Interviewer: The target is an AraC effector-binding domain-containing protein from Pseudomonadota: MEIQIVEFPEAAVAAVEHRGPPELEHETSQRLIRWRMRNGISPQQGRTFGIHYTDPGRIAPELHRADFCVSYSGHIEPNDEGVVAKVIPRLRCAVARHTGSRRYITAADYLGRVWLPQSGETAGAFPIFFRYVNVGPGVQEHEMLTDVYLPLGAIAET

The starting design is a 74-residue minibinder: SRIIRLLREGREMLEEGIISREDFEFLVEIYERYKKRERKEEEGEEVGEEDLTEEEAENIIEWFKAMARQMADI

Predicted starting complex, target first:
Amino acid sequence: MEIQIVEFPEAAVAAVEHRGPPELEHETSQRLIRWRMRNGISPQQGRTFGIHYTDPGRIAPELHRADFCVSYSGHIEPNDEGVVAKVIPRLRCAVARHTGSRRYITAADYLGRVWLPQSGETAGAFPIFFRYVNVGPGVQEHEMLTDVYLPLGAIAET
Amino acid sequence: SRIIRLLREGREMLEEGIISREDFEFLVEIYERYKKRERKEEEGEEVGEEDLTEEEAENIIEWFKAMARQMADI
């Protein structure tokens, strides 16, 4: 698995917040999809992210937190879907591309548990997050691309 | 017609549990915006930005269904 270190530019996003069992995340994500479609944000016009504040395998399900996001810098009116404005900050990240099903994104575990300890880097404060690179009609499961971003700590020097 | 097939496929997704009732009601809402535009055009009324052409409605429904199916595996 090839790992690249990149600078993630700051991104304004429209987000819905999930708190609860991970098996209900798809219902939360549907609120964002409905909102973006009602507001004319096509999948080609925005980048779609998932921010995982907790690891669902390591916390009580009712305490699991994740945000589902689409890039968006306009005004967000009060709405029934729970969409709010947030910012993903400028971050230095290790990035791995996961190919295939999004049900088990093994690249996230690899980055945090295998790569990071051997890399000479430290984890940054911002949570691990995912970019869902391709979505839409005609995308088969084996063609699905998900970029996993592991934010890194400050470089101690040089 | 193609939009009716897309709605039927949306109903199948509801029955499979891939989308919620709220999601399917959204698809019906999109279809109704297209039908409203069709009626306005037949009656010579001015169409607004909320009114969708058949192609616009089909694209929204098709992309919604695809995104919903692809995110159901999260």
């Amino acid at each position: 698995m090839e790992i690249q270190i990149v600078e993630f530019p700051e991104a304004a996003v429209a987000a819905v917040e999930h708190r609860g069992p991970p098996e209900l995340e798809h219902e939360t994500s549907q609120r964002l999809i409905r909102w973006r479609m009602r507001n004319g944000i096509s999948p080609q016009q925005g980048r779609t992210f998932g921010i995982h504040y907790t690891d669902p395998g390591r916390i009580a399900p009712e305490l699991h937190r994740a945000d589902f996001c689409v890039s968006y810098s306009g005004h967000i009116e009060p709405n029934d879907e729970g969409v709010v404005a947030k910012v993903i900050p400028r971050l230095r990240c290790a990035v791995a591309r996961h190919t295939g099903s999004r049900r088990y994104i093994t690249a996230a575990d690899y980055l945090g548990r295998v790569w990071l300890p051997q890399s000479g880097e430290t984890a940054g404060a911002f949570p691990i997050f995912f970019r869902y690179v391709n979505v839409g009609p005609g995308v088969q499961e084996h063609e699905m691309l998900t970029d996993v971003y592991l934010p890194l700590g400050a470089i101690a020097e040089t | 017609s193609r939009i009716i097939r897309l709605l039927r496929e949306g109903r199948e997704m509801l029955e499979e549990g891939i989308i919620s009732r709220e999601d399917f009601e959204f698809l019906v809402e999109i279809y109704e915006r297209y039908k409203k535009r069709e009626r306005k055009e037949e009656e010579g009324e001015e169409v607004g930005e909320e009114d969708l052409t058949e192609e616009e409605a089909e694209n929204i429904i098709e992309w919604f269904k695809a995104m919903a199916r692809q995110m159901a595996d999260i």

Where do they meet?

Designer: The binder's second and third helices cover target I33 and M37, a hydrophobic patch bordered by R34, R36 and R38. The third also reaches the target loop around V135 to P137. All structures and binding outcomes here are computer predictions, not measurements.

Interviewer: What does the substitution M67->W do? This third-helix methionine touches target I33, R36 and P43.

Designer: Predicted affinity rises sharply, making this the current lead. Tryptophan contacts target I33, T48 and V135 and hydrogen-bonds to S29, probably filling the space more fully.

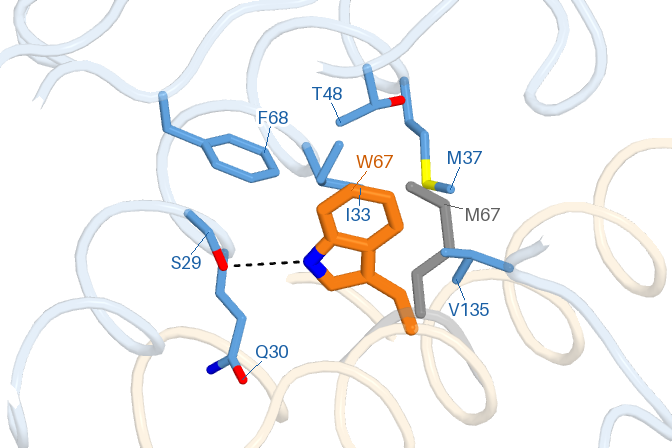
M67->W near target S29, I33 and V135, with the old side chain gray, the new orange and target residues blue. Here and below, any dashes link polar atoms that lie close in one sampled model; the text counts only contacts that most of the models share.

Interviewer: And R33->K + M71->W + A72->S? Binder M71 rests against target R102 and Y132; the others graze R38 and H26, respectively.

Designer: Predicted affinity falls steeply. The tryptophan reaches target H26, F68 and Y132, while binder I74 loses F68. Crowding is possible, but no substitution is isolated.

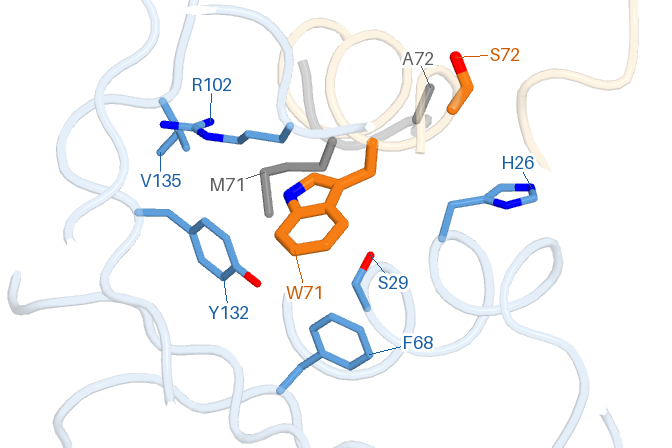
M71->W + A72->S beside target H26, F68 and Y132.

Interviewer: What about S20->W + E29->Q? The loop serine skims target R34, and the second-helix glutamate pairs with R38.

Designer: Predicted affinity falls. Tryptophan meets target E27, which may not repay the lost salt bridge.

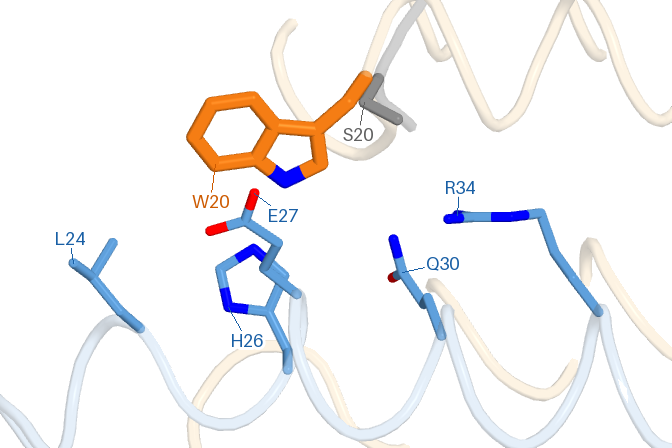
S20->W near target E27 and R34.

Interviewer: Binder F26, in the second helix, lies against target R34, M37 and R38. How does F26->Q fare?

Designer: There is a large fall in predicted affinity. Glutamine hydrogen-bonds to target R34's backbone, but the packing and neighboring salt bridge at R38 disappear. A flat ring probably suits those long side chains better.

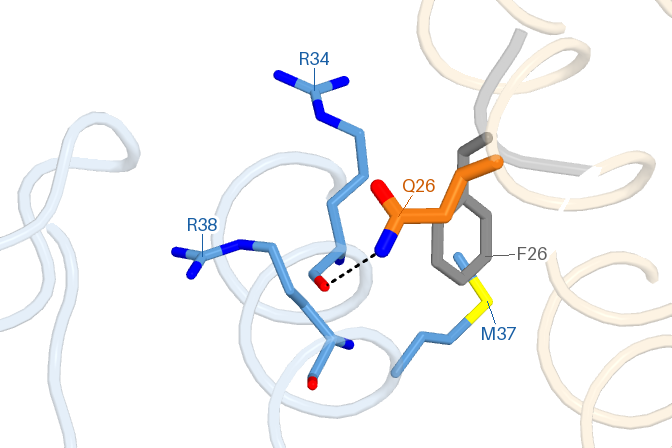
F26->Q with target R34, M37 and R38.

Interviewer: And R33->F, where the second helix only brushes target R38?

Designer: Predicted affinity falls. Phenylalanine finds no lasting partner, and the contacts don't explain the loss.

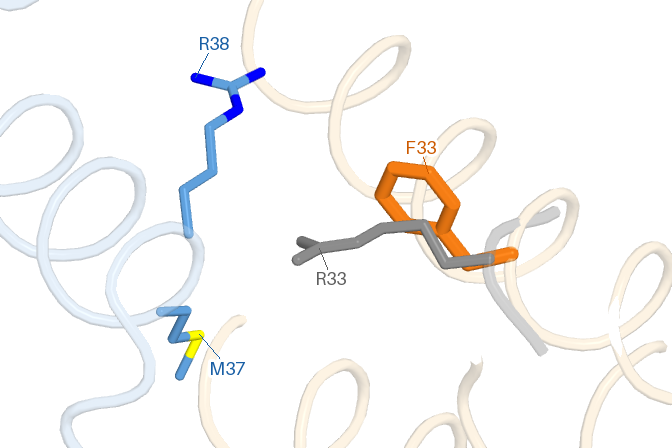
R33->F near target M37 and R38.

Interviewer: Take D23->S + W67->M + D73->R. Binder D23 engages target Q30 and R34, W67 sits against S29, I33, T48 and V135, and D73 pairs with R103.

Designer: Predicted affinity rises, and all three enter the current lead. Serine hydrogen-bonds to target Q30 and R34, methionine regains R36 and P43, and arginine meets E25. Binder residues 18 to 20 also settle onto target Q30. Perhaps the smaller serine lets that loop approach, offsetting the tryptophan's removal, but the effects cannot be separated.

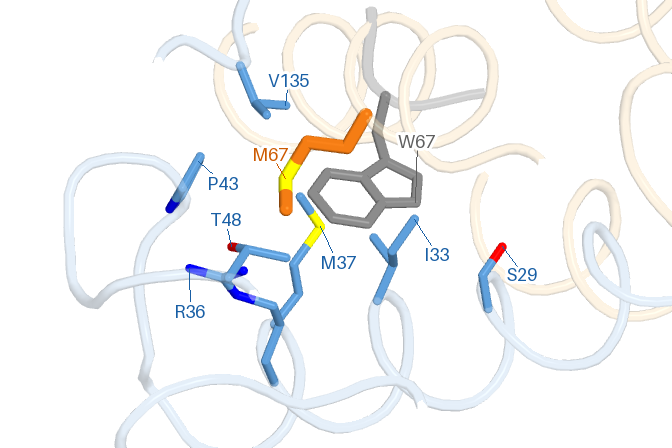
W67->M among target I33, R36 and P43.

Interviewer: What of M67->E + A68->M + Q70->G? In the third helix, M67 touches target I33, R36, P43 and V135, alanine touches Q30, and glutamine hydrogen-bonds to the G136 and V139 backbone.

Designer: Predicted affinity falls a long way. Glutamate pairs with target R36 and the new methionine contacts Q30 and I33, but glycine forfeits the loop hydrogen bonds and may weaken the helix.

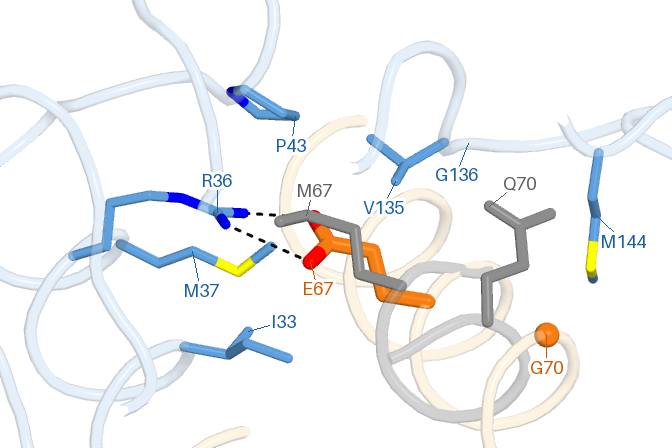
M67->E + Q70->G with target R36, G136 and M144.

Interviewer: And N59->Y + A72->G, at positions without stable target contacts?

Designer: Predicted affinity is about level, so the current lead stays. Tyrosine reaches target P43 and glycine grazes S29 and F68, apparently adding little.

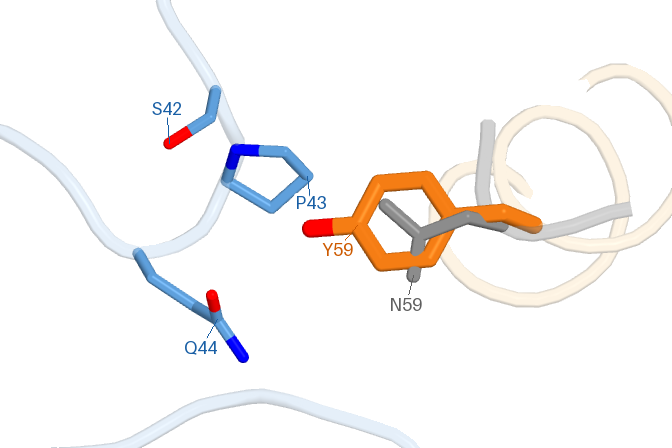
N59->Y beside target P43 and Q44.

Interviewer: How about W63->D + R73->I? The third-helix tryptophan spans target P43, Q44, G136 and P137; the tail arginine touches E25.

Designer: That makes predicted affinity fall. Aspartate keeps only target P137, and isoleucine makes glancing contacts. Losing the broad ring is the likelier cause.

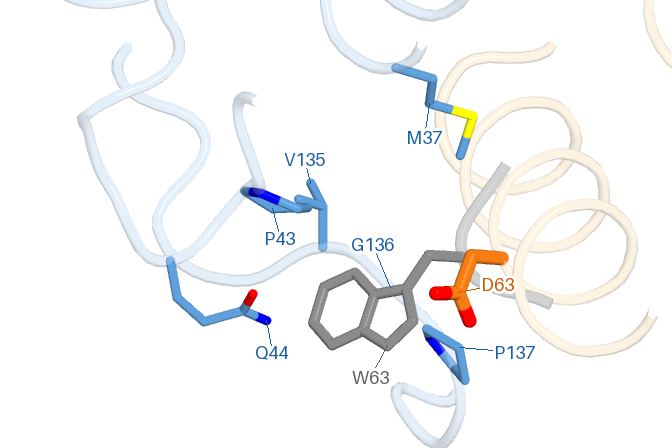
W63->D near target P43, Q44 and P137.

Interviewer: The binder's terminal I74 leans on target Y132. What does I74->W do?

Designer: Predicted affinity hardly moves, and isoleucine stays. Tryptophan only skims target Y132 and its surroundings, suggesting the extra bulk finds no snug pocket.

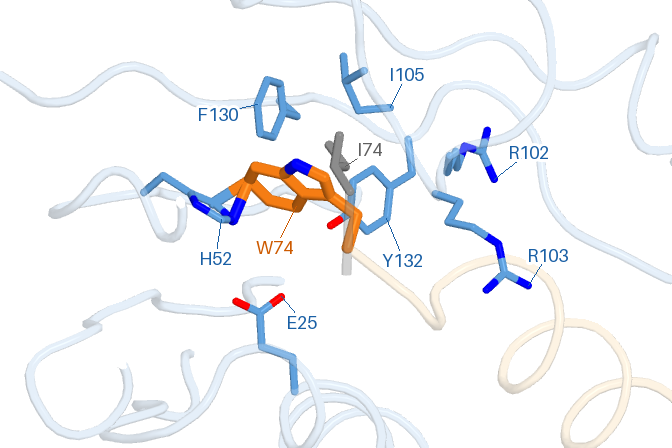
I74->W near target R102, R103 and Y132.

Interviewer: And I19->T + F26->N? The loop isoleucine touches target Q30; the ring covers R34, M37 and R38.

Designer: Predicted affinity falls heavily. No reliable bound arrangement emerges, so blaming lost hydrophobic packing is only an inference.

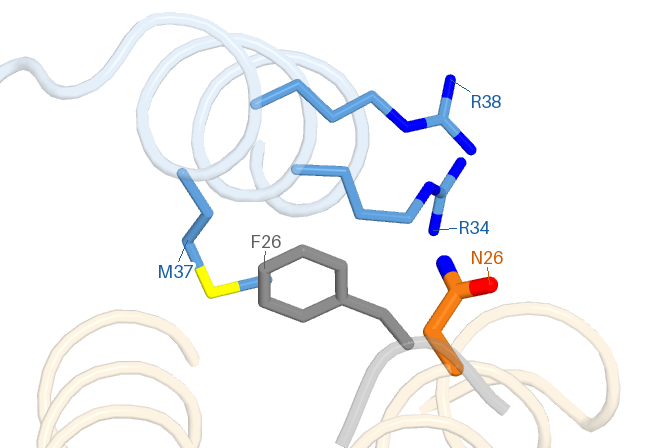
F26->N with target R34, M37 and R38.

Interviewer: What about E22->Y + E29->Y + N59->L? Binder E22 grazes target R34, E29 pairs with R38, and N59 has no regular partner.

Designer: The fall in predicted affinity is large. None of the replacements gains a firm contact, and binder S20 loses a hydrogen bond to target Q30. Removing the R38 salt bridge plausibly contributes.

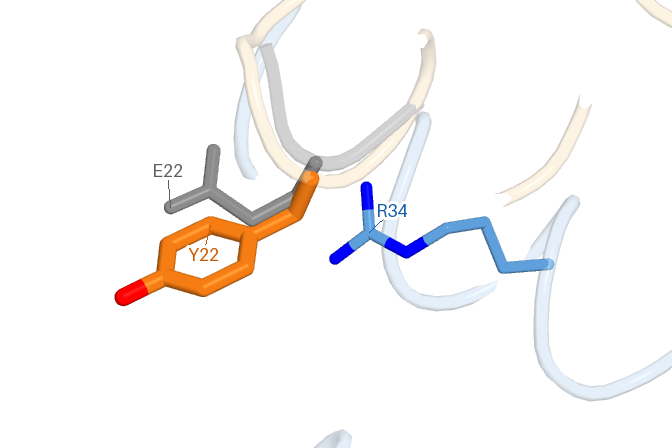
E22->Y beside target R34.

Interviewer: What if F26->D replaces the ring against target R34, M37 and R38 with an acid?

Designer: Predicted affinity falls sharply. Aspartate touches target M37 and pairs with R38, but binder E29 loses its own bridge there. It seems to trade one salt bridge for another while sacrificing the ring's packing.

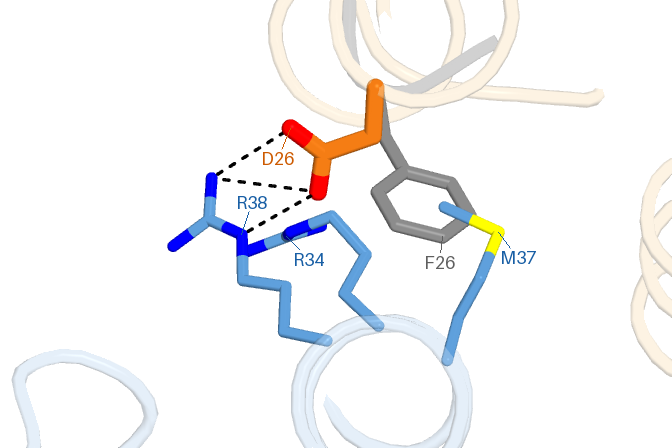
F26->D with target R34, M37 and R38.

Interviewer: And S23->Y + I60->F + Q70->N? Serine hydrogen-bonds to target Q30 and R34, isoleucine brushes M37, and glutamine holds the G136 and V139 backbone.

Designer: Predicted affinity falls greatly, with no dependable placement of the binder. The rings may crowd the interface, and asparagine may be too short for the loop.

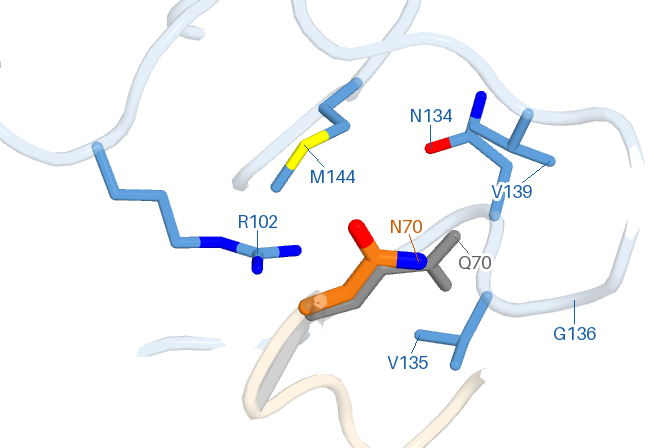
Q70->N, laid onto the earlier design's pose, near target G136 and V139.

Interviewer: Consider F26->S + W63->D + Q70->E. These sit around target M37, P43 and G136, respectively.

Designer: A steep fall in predicted affinity follows. Serine retains only target R34, and aspartate only P43. Glutamate pairs with target R102 but lacks the amide that donated hydrogen bonds to the loop. Any of these losses could matter.

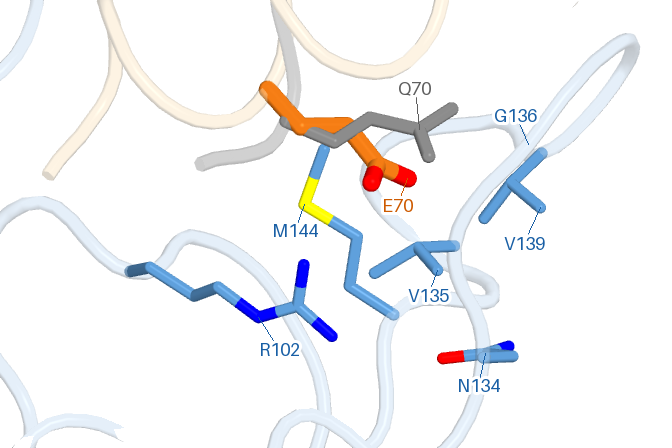
Q70->E near target R102, G136 and V139.

Interviewer: What does R73->E do, reversing a charge that rests against target E25?

Designer: Predicted affinity is essentially unchanged, so arginine stays. Glutamate lies near the like-charged target E141, yet this tail position seems tolerant of either charge.

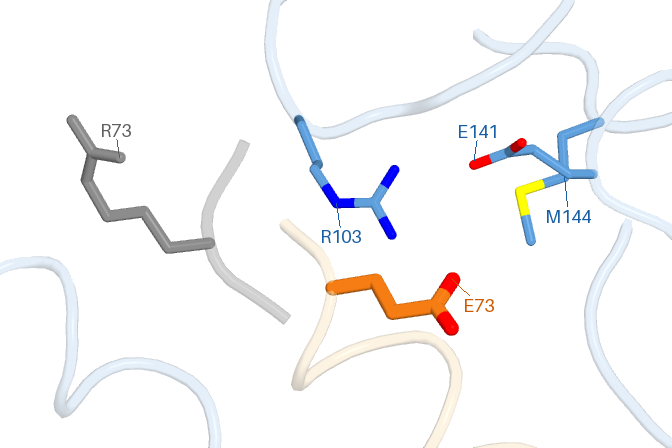
R73->E near target R103 and E141, with the old binder laid onto the new pose.

Interviewer: And M67->E + I74->F? Methionine contacts target I33, R36, P43 and V135; isoleucine contacts Y132.

Designer: Predicted affinity rises, and both join the current lead. Glutamate keeps target I33 and V135 while forming a salt bridge with R36, and phenylalanine's backbone hydrogen-bonds to R103. Either could help. The earlier loss involving M67->E therefore probably reflects its companion substitutions.

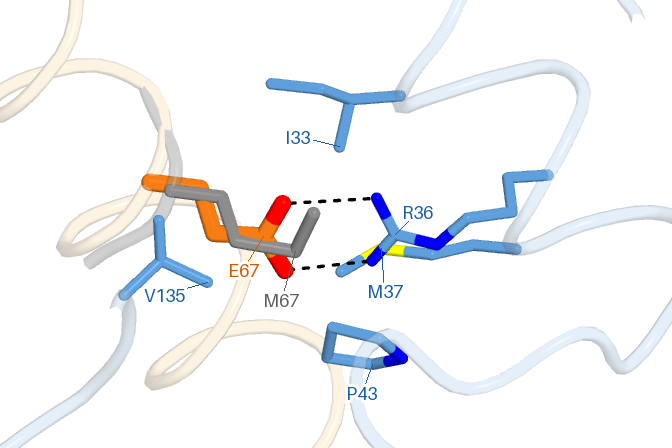
M67->E among target I33, R36 and V135.

Interviewer: How does F64->I + R73->Y fare? The third-helix ring covers target Q30, I33, R34 and M37; arginine now grazes P22, E25 and R103.

Designer: Predicted affinity falls markedly. Tyrosine settles against target P22 and R103, but isoleucine keeps only I33 and M37. Since binder position 73 tolerates charge reversal, the lost ring is the stronger suspect.

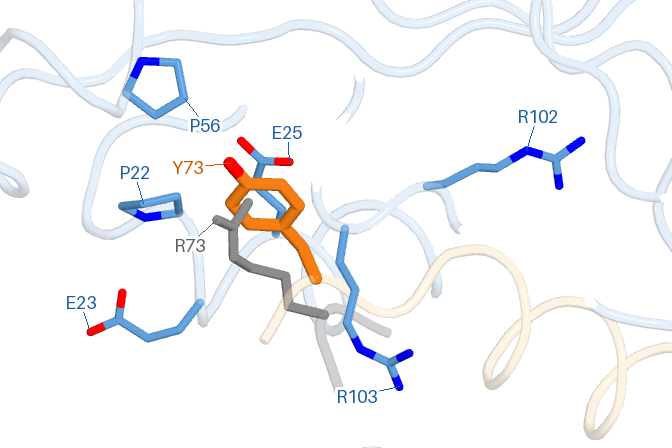
R73->Y near target P22 and R103.

Interviewer: And the trial of F26->L + A66->E? The ring meets target R34, M37 and R38, and the third-helix alanine meets G136 and P137.

Designer: Predicted affinity falls far below the current lead's. Glutamate preserves alanine's contacts, while leucine misses target R38. Hydrophobicity alone may not replace the ring, though the added acid could also cost.

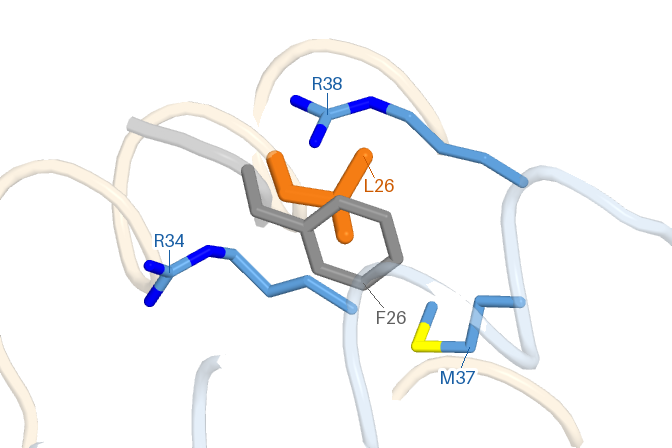
F26->L with target R34, M37 and R38.

Interviewer: Which design comes out best?

Designer: The one carrying D23->S + M67->E + D73->R + I74->F, with a confidently modelled interface and predicted affinity far above the start: SRIIRLLREGREMLEEGIISRESFEFLVEIYERYKKRERKEEEGEEVGEEDLTEEEAENIIEWFKAEARQMARF

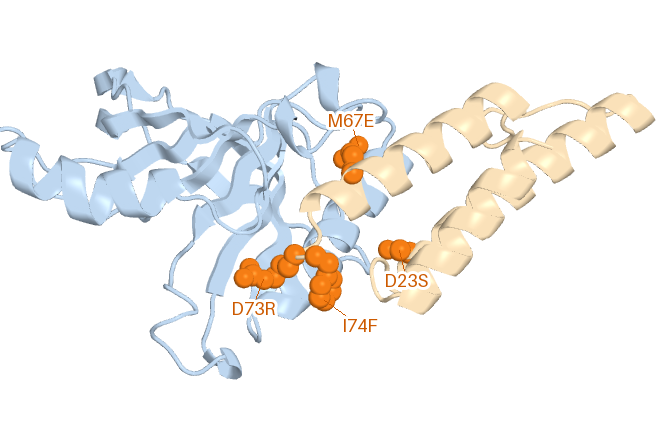
The final complex, target pale blue and binder pale orange, with side chains that differ from the start as orange spheres.

Interviewer: What does this target want from a binder?

Designer: The predictions favor aromatic rings at binder F26 and F64 against the target helix around M37, and at W63 between target P43 and P137. The evidence is firmest for F26, the only one of these changed alone.

Around them, they favor a small hydrogen-bonding residue at binder 23 for target Q30 and R34, an acid at binder 29 for target R38, and glutamine at binder 70 for the target loop's backbone, all inferred from combined substitutions. Binder 67 can offer tryptophan's packing or, alongside F74, a glutamate for target R36. Tail positions 73 and 74 appear more forgiving.

The predictions disfavor trading the central rings for smaller or polar side chains, even for a new hydrogen bond or salt bridge, and give little reason to add bulk at the edges for its own sake.